# Fitting a nanobody to 4-oxalocrotonate tautomerase

The target is 4-oxalocrotonate tautomerase, an enzyme from the bacterium Chelatococcus. The site is a mostly helical surface where alanines, leucines and a valine lie among serines and acidic residues.

Target sequence: MPIIEVKYAAAQGRRVARSDIAKAASALAADVLGKSPAVTAVVVEEVAAQNWFCGGRALAESGLASFWLSIRITEGTNTRAEMGDFVAATFSAMGSLLGPVHEESYVHVMEARGFAYGYGGRTQDERETGRRAGATA

Starting nanobody (VHH): EVQLVESGGGVVQPGGSLRLSCAASGFISRIDVFYWYRQAAGIERELIATIYLKRFRYYVDSVKGRFTISRDNSENTMYLQMNSLRAEDTGLYYCAREPPRYGGKIYWGQGTLVTVSS

This is the structural model for those sequences.
Amino acid sequence: MPIIEVKYAAAQGRRVARSDIAKAASALAADVLGKSPAVTAVVVEEVAAQNWFCGGRALAESGLASFWLSIRITEGTNTRAEMGDFVAATFSAMGSLLGPVHEESYVHVMEARGFAYGYGGRTQDERETGRRAGATA
Amino acid sequence: EVQLVESGGGVVQPGGSLRLSCAASGFISRIDVFYWYRQAAGIERELIATIYLKRFRYYVDSVKGRFTISRDNSENTMYLQMNSLRAEDTGLYYCAREPPRYGGKIYWGQGTLVTVSS
Repeated sequence: MPIIEVKYAAAQGRRVARSDIAKAASALAADVLGKSPAVTAVVVEEVAAQNWFCGGRALAESGLASFWLSIRITEGTNTRAEMGDFVAATFSAMGSLLGPVHEESYVHVMEARGFAYGYGGRTQDERETGRRAGATA
Repeated sequence: EVQLVESGGGVVQPGGSLRLSCAASGFISRIDVFYWYRQAAGIERELIATIYLKRFRYYVDSVKGRFTISRDNSENTMYLQMNSLRAEDTGLYYCAREPPRYGGKIYWGQGTLVTVSS
């Protein structure tokens, strides 16, 4: 199902466990996009505030947080409205976790073709075809 | 237009409990984010808890394990259960609503006062 990448810098003075970010990302995908937490992967990477620039200024100067969350979903499994809701919801949730966020914090919902995306060595199309062909005898 | 009305504040001894309520009137989107903030005298408002959909809950470290945010969707009511209260929890508590899309501002209730004193 989805794979999520989160790069972030927390606001000055805010401590955030990477596991809390992963839990939040998985919860957002489940609650907004209907994805199963059991088959959601999350990769989290902290970036130093002095290495992250918004509008030409380092986050270390403003004390603001920022993030870049990318999610890959199978094409056709979510509506445009759901994806828009995910963009908005993720921004708000990251503000709670990371502290005040810079407006230049990004959410990218990427749709992948089911014949060219998969996990466990099988494409999503292969998983859907197997499901429709039935496990019933 | 959405209005937020807090209630449940009062005076309580250290170690005691209070339950704050926030009644929202008007249209509420399923994906609206709700917050509790508090403000001690002379200090800016501090975010203390967030509730969103089924699973997202956030608590600032100073209240983790003592406070629980929850909601009753059938009545558009949000709650903050505050246990093991301490003197430093004294302050004005605000419910807040953030709509999920562009143009959404944080909308505030009037606040309800919590005093923790012996």

Numbering runs sequentially along each chain, without an antibody scheme. All structures and binding effects here come from computer prediction, not laboratory measurement.

At the start, the binder's CDR2 loop supplies most of the interface, reaching from target Asp31 to Ser96 and Leu97, while CDR1 and CDR3 meet target Asp85. Each variant adds a pair of mutations to the best design so far and is compared with it, so neither mutation's effect is isolated. Only improvements are carried forward.

## 1. I31L and F56Y

Does the I31L/F56Y variant lose affinity for the target? Yes, the predicted loss is large.

Binder Ile31 originally rests against target Asp85, and Phe56 against target Ala24, Ala93, Ser96 and Leu97. The variant cannot be placed reliably. Tyrosine's hydroxyl may be unwelcome in that largely nonpolar patch, though leucine's different branching could also matter.

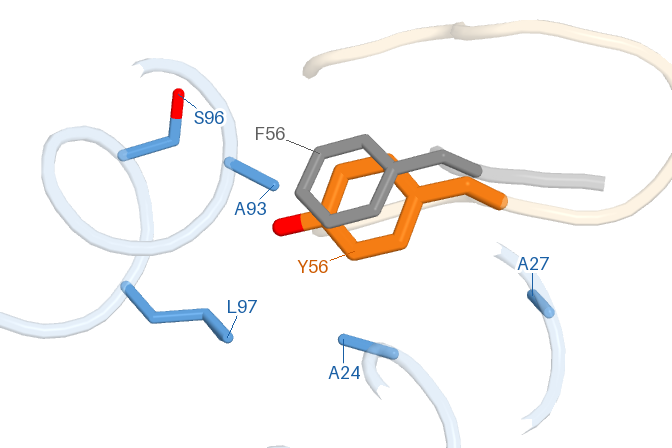
F56Y beside target Ala24, Ala93, Ser96 and Leu97, with the old side chain gray, the new one orange and target residues blue. Each close-up shows one of several predicted models, with close polar atoms joined by dashes; the discussion ignores those that don't recur across predictions.

## 2. T50Y and K54H

After T50Y and K54H, does the binder hold the target more or less avidly? Far less avidly, the prediction suggests.

Binder Thr50 hydrogen-bonds to target Ser96, and Lys54 has a backbone hydrogen bond with target Asp31. No dependable binding arrangement emerges after mutation, perhaps because tyrosine is too bulky for threonine's place.

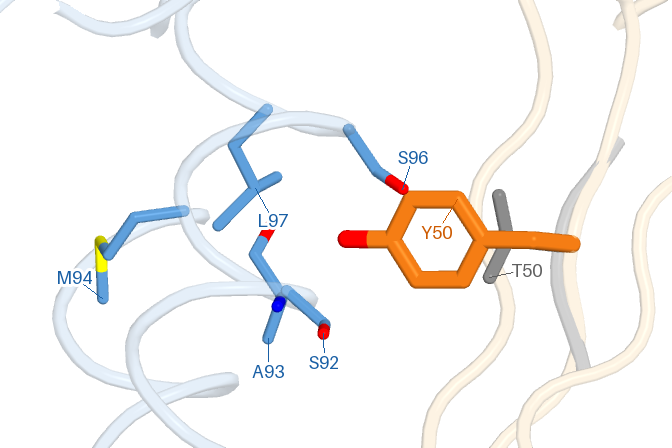
T50Y laid onto the earlier design's pose, near target Ser92, Ala93, Ser96 and Leu97.

## 3. R55H and F56L

What do R55H and F56L do to binding? They are predicted to impair it.

Binder Arg55 lies against target Ala27 and forms a salt bridge with Asp31, which a shorter, mostly neutral histidine would struggle to keep. Leucine may also cover less of the target patch around Ala93 than Phe56 does. The variant's own contacts are uncertain.

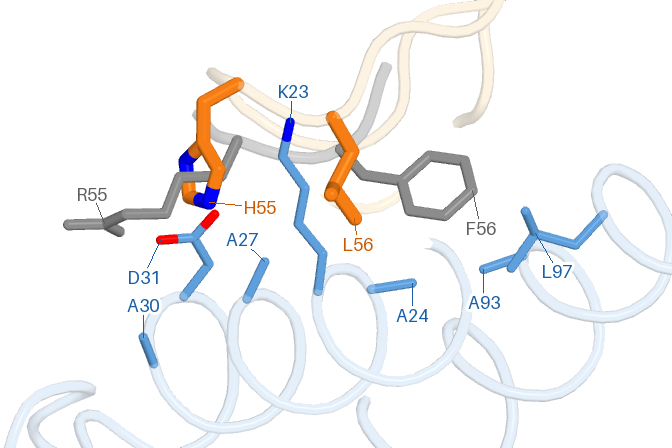
F56L and R55H with target Ala24, Ala27, Asp31, Ala93 and Leu97.

## 4. K54P and R101I

How would K54P and R101I change the interaction? They would be expected to weaken it greatly.

Proline restricts the backbone and lacks an amide hydrogen, so it could disturb binder Lys54's backbone bond with target Asp31. Isoleucine cannot reproduce Arg101's salt bridge with target Asp85 or its hydrogen bond to the Ala81 backbone. With no trustworthy pose for the variant, both remain possibilities.

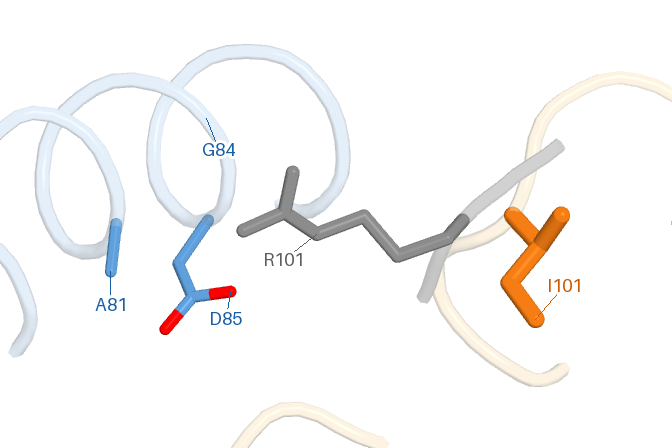
R101I beside target Ala81, Gly84 and Asp85.

## 5. I31V and R55G

Do I31V and R55G cost affinity? Yes, predicted affinity falls steeply.

Valine trims the binder side chain touching target Asp85, while glycine removes the one pairing with target Asp31 and loosens CDR2. That loss of surface and charge may be why the model finds no convincing placement.

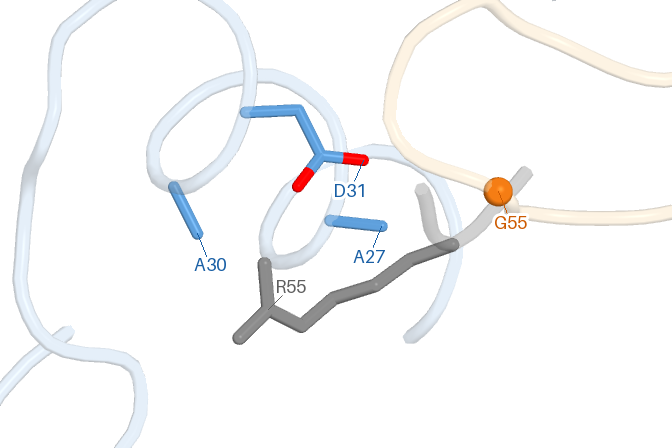
R55G laid onto the earlier design's pose, with target Ala27, Ala30 and Asp31.

## 6. I28T and Y52G

Is binding tighter or looser after I28T and Y52G? Much looser, as modelled.

Binder Ile28 has no stable target contact, but Tyr52 covers target Leu28, Val32 and Ala89. The variant's position is unresolved, and leaving that hydrophobic surface bare seems the likelier cause.

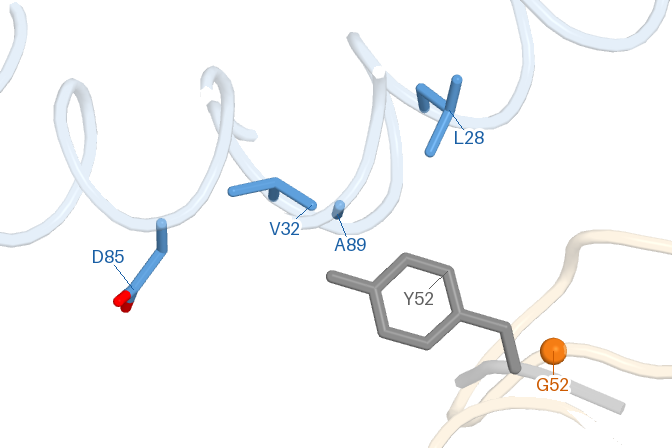
Y52G with target Leu28, Val32, Asp85 and Ala89.

## 7. L53G and R101S

What about L53G and R101S? They greatly improve predicted binding, and both are carried forward.

Binder Leu53 leans on target Asp31, which Gly53 only grazes. Ser101 gives up arginine's contacts with target Ala81, Gly84 and Asp85, and binder Phe56 leaves target Ser96. In return, binder Arg55 reaches target Ala30, and binder Lys64 forms a salt bridge with target Asp20.

The losses at the mutated positions do not explain the gain. Possibly glycine lets CDR2 settle better while removing a greasy group from beside a charge.

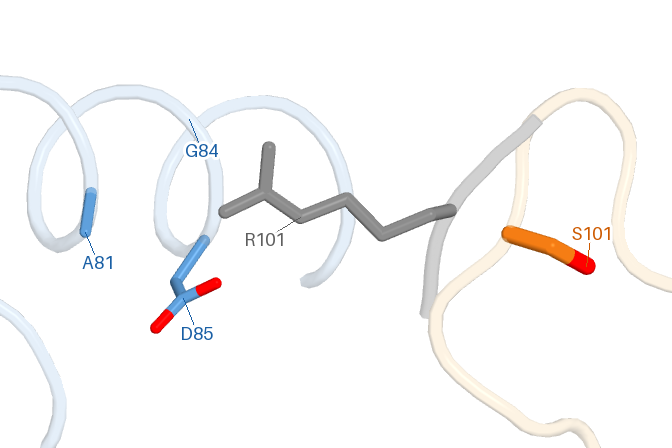
R101S beside target Ala81, Gly84 and Asp85.

## 8. K54N and R55N

How would K54N and R55N affect the interaction? They would weaken it sharply, according to the model.

Both binder residues have backbone hydrogen bonds with target Asp31. Arg55 adds its salt bridge and lies along target Ala27 and Ala30. Short, neutral asparagines offer neither that reach nor that charge, which may explain why no clear pose remains.

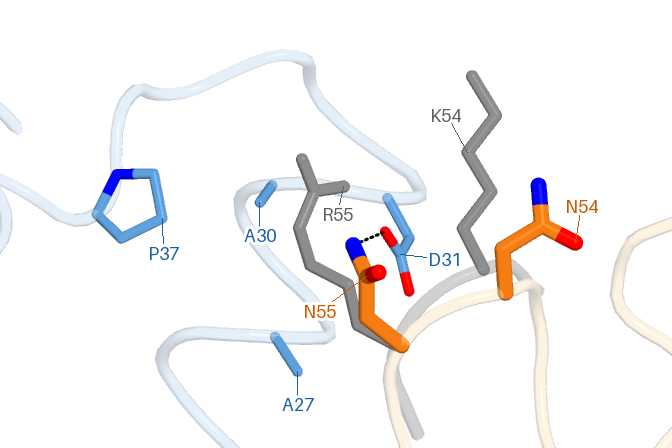
R55N and K54N with target Ala27, Ala30, Asp31 and Pro37.

## 9. K54N and Y58T

Does the K54N/Y58T variant lose affinity? Yes, a great deal in the prediction.

Binder Tyr58 rests on target Ser96 and Leu97, and threonine is probably too short to do the same. K54N again removes a positive charge near target Asp31. The variant's placement is too uncertain to show new contacts.

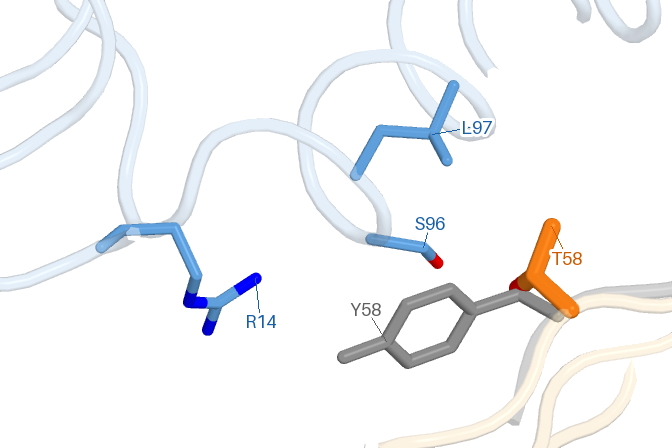
Y58T laid onto the earlier design's pose, near target Arg14, Ser96 and Leu97.

## 10. S29F and Y52I

After S29F and Y52I, does the nanobody bind more or less avidly? Far more avidly, by prediction, and both mutations join the best design so far.

Binder Ile52 sits against target Ser92 and Ala93, whereas tyrosine covered Leu28, Val32 and Ala89. Binder Ile31 now takes up the contact with target Val32. A compact, branched side chain may let the loops fit more snugly. Binder position 29 makes no lasting contact before or after, though an indirect contribution is possible.

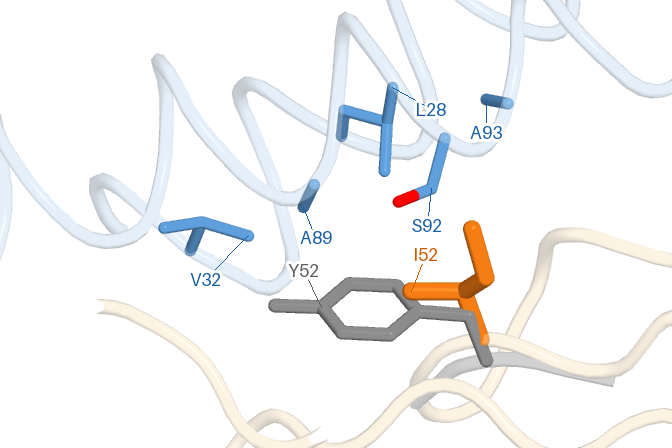
Y52I among target Leu28, Val32, Ala89, Ser92 and Ala93.

## 11. I31W and R55F

What do I31W and R55F mean for binding? They impair it in the model.

Binder Trp31 keeps the contact with target Val32, adds Asp31 and Asp85, and hydrogen-bonds to the latter. Phe55 preserves arginine's packing and backbone bond but loses the salt bridge with target Asp31. That charge pair may be worth more than the added surface, or tryptophan may fit awkwardly.

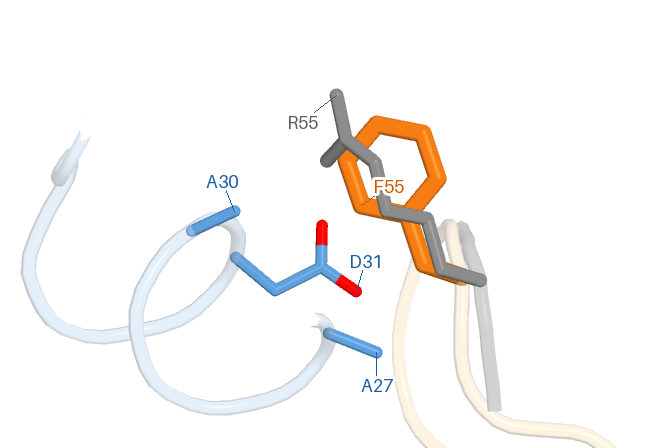
R55F with target Ala27, Ala30 and Asp31.

## 12. E98Y and S101R

How would E98Y and S101R change the interaction? They likely wouldn't: predicted binding is about the same, so neither is kept.

Binder Glu98's hydrogen bond to target Ser92 gives way to a glancing touch from tyrosine. Arg101 recovers its bonds with target Ala81 and Asp85. Elsewhere, binder Ile31 and Thr50 gain packing while Val33 loses it. These changes may simply cancel.

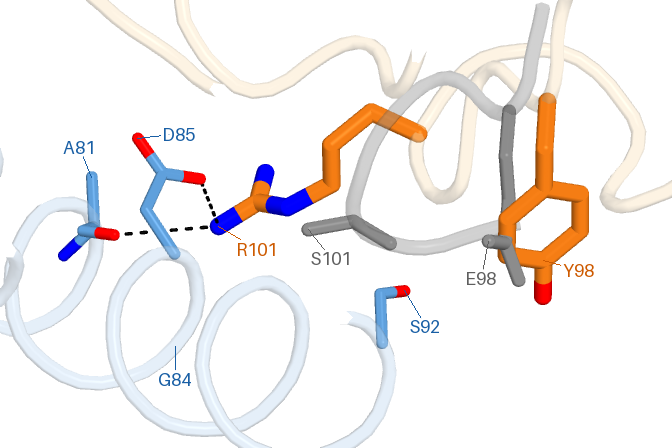
S101R and E98Y with target Ala81, Gly84, Asp85 and Ser92.

## 13. V33T and Y58K

Is affinity lost with V33T and Y58K? Yes, the computed drop is large.

Binder Tyr58, which by now hydrogen-bonds to target Arg14 as well as touching Ser96 and Leu97, becomes a lysine paired with target Asp20. Thr33 only brushes target Ser92, where valine packed.

The binder shifts, gaining some contacts but pulling its Leu47 and Thr50 off target Ser96 and its Phe56 off Ala93. The new salt bridge appears to be poor compensation.

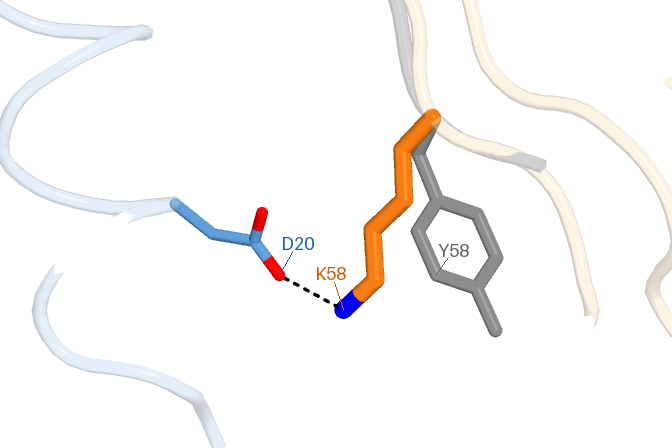
Y58K and target Asp20, with the old binder laid onto the new pose.

## 14. V33N and S101V

Do V33N and S101V make binding more or less avid? Much less, the model suggests.

Binder Asn33 replaces valine's packing against target Ser92 with a hydrogen bond, Val101 skims target Ala88, and binder Arg30 gains a salt bridge with target Asp85. These contacts do not explain the decline, although stripping water from asparagine might cost more than its bond returns.

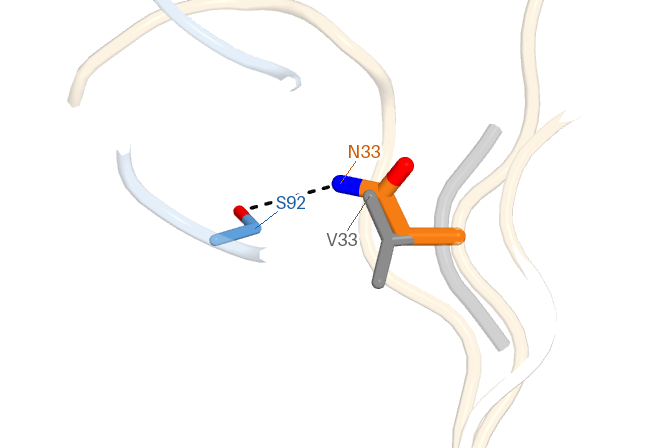
V33N beside target Ser92.

## 15. T50S and I52F

And binding with T50S and I52F? It is predicted to suffer badly.

Binder Ser50 keeps the hydrogen bond to target Ser96 but lacks threonine's methyl group. Phe52 returns to target Leu28, Val32 and Ala89, as tyrosine did, and binder Ile31 trades target Val32 for Asp85. This reversal supports the idea that isoleucine fits better than a ring, though the missing methyl could contribute.

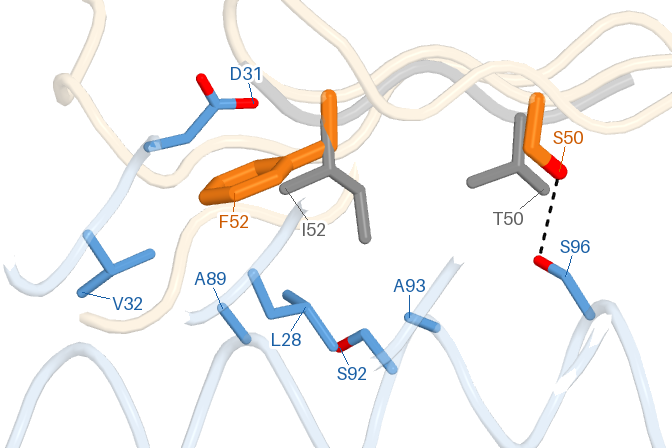
I52F and T50S with target Leu28, Val32, Ala89, Ser92, Ala93 and Ser96.

## 16. R30K and Y58M

How would R30K and Y58M alter the interaction? They would substantially weaken it, as computed.

Binder Met58 still lies against target Ser96 and Leu97 but loses tyrosine's hydrogen bond to Arg14. Lys30 loses only arginine's faint contact with target Glu82. Even with extra packing from binder Thr50, hydrophobic contact alone seems insufficient at position 58.

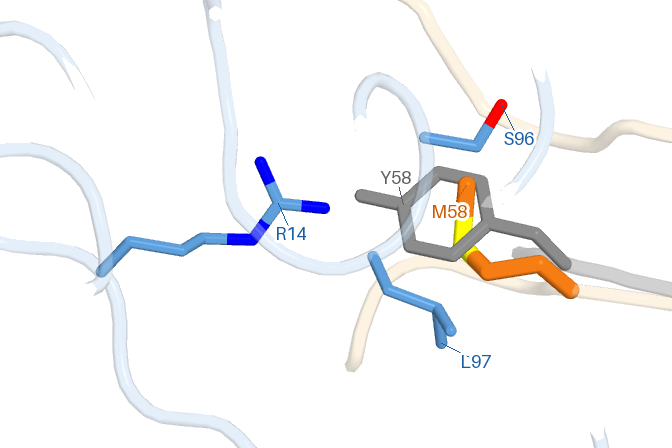
Y58M with target Arg14, Ser96 and Leu97.

## 17. F56N and P100S

Does affinity fall with F56N and P100S? Yes, it is expected to fall a long way.

Binder Phe56 covers target Ala24, Ala93 and Leu97, a poor setting for polar asparagine. Binder Pro100 touches target Asp85 and may also stiffen CDR3. Either loss could explain why the variant has no reliable docking position.

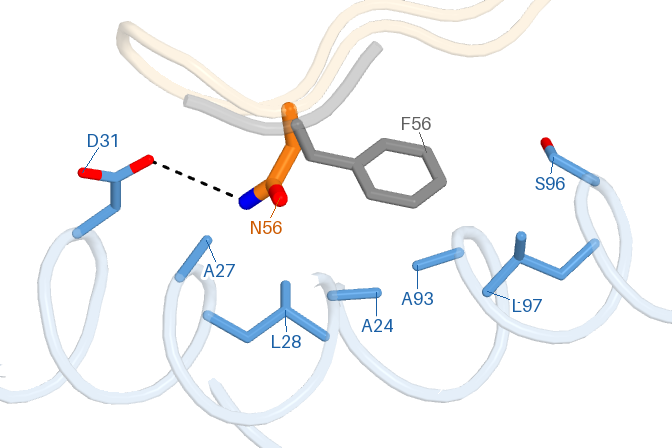
F56N among target Ala24, Ala27, Leu28, Ala93 and Leu97.

## 18. Y35E and K54H

After Y35E and K54H, is the target held more or less avidly? Far less avidly in the prediction.

Binder Tyr35 lightly touches target Ser92 and Ser96, while glutamate makes no consistent contact. His54 keeps the backbone bond with target Asp31, and CDR3 even gains contacts with target Ala88 and Asp85. The contacts offer little explanation, but both mutations make the binder more negative near an acidic site.

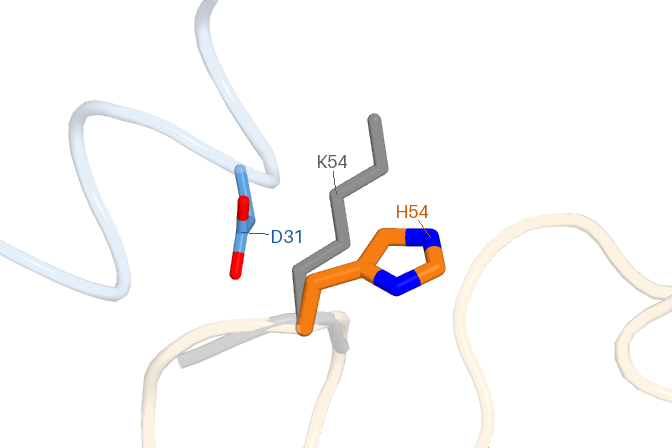
K54H beside target Asp31.

## What this target wants from a binder

The best design overall carries S29F, Y52I, L53G and R101S, from variants 7 and 10. It is predicted to bind far better than the start, with a confidently modelled interface.

Final sequence: EVQLVESGGGVVQPGGSLRLSCAASGFIFRIDVFYWYRQAAGIERELIATIIGKRFRYYVDSVKGRFTISRDNSENTMYLQMNSLRAEDTGLYYCAREPPSYGGKIYWGQGTLVTVSS

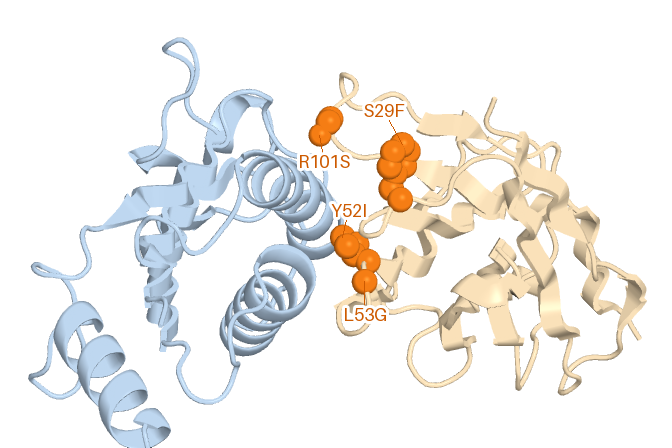
The final complex, with the target pale blue, the binder pale orange and side chains that differ from the start as orange spheres.

The predictions favor an interface carried by the binder's CDR2. They prefer a long, positive Arg55 against target Asp31, and a nonpolar Phe56 ring over target Ala24, Ala93 and Leu97. Tyr58 suits its place by combining packing with a hydrogen bond to target Arg14, while small Thr50 bonds to target Ser96. Compact Ile52 and flexible Gly53 are favored too, although they arrived with Phe29 and Ser101 and cannot take sole credit.

Around this core, binder Ile31, Val33, Leu47 and Pro100 supply modest nonpolar surfaces, and Glu98 hydrogen-bonds to target Ser92. Binder position 101 need not touch the target.

Bearing in mind that every mutation had a partner, the predictions argue against bulk at binder position 50, a ring or glycine at 52, polar replacements at 33 or 56, and losing positive charge at 54 or 55. They also give little reason to chase a new hydrogen bond or salt bridge at the expense of the existing fit.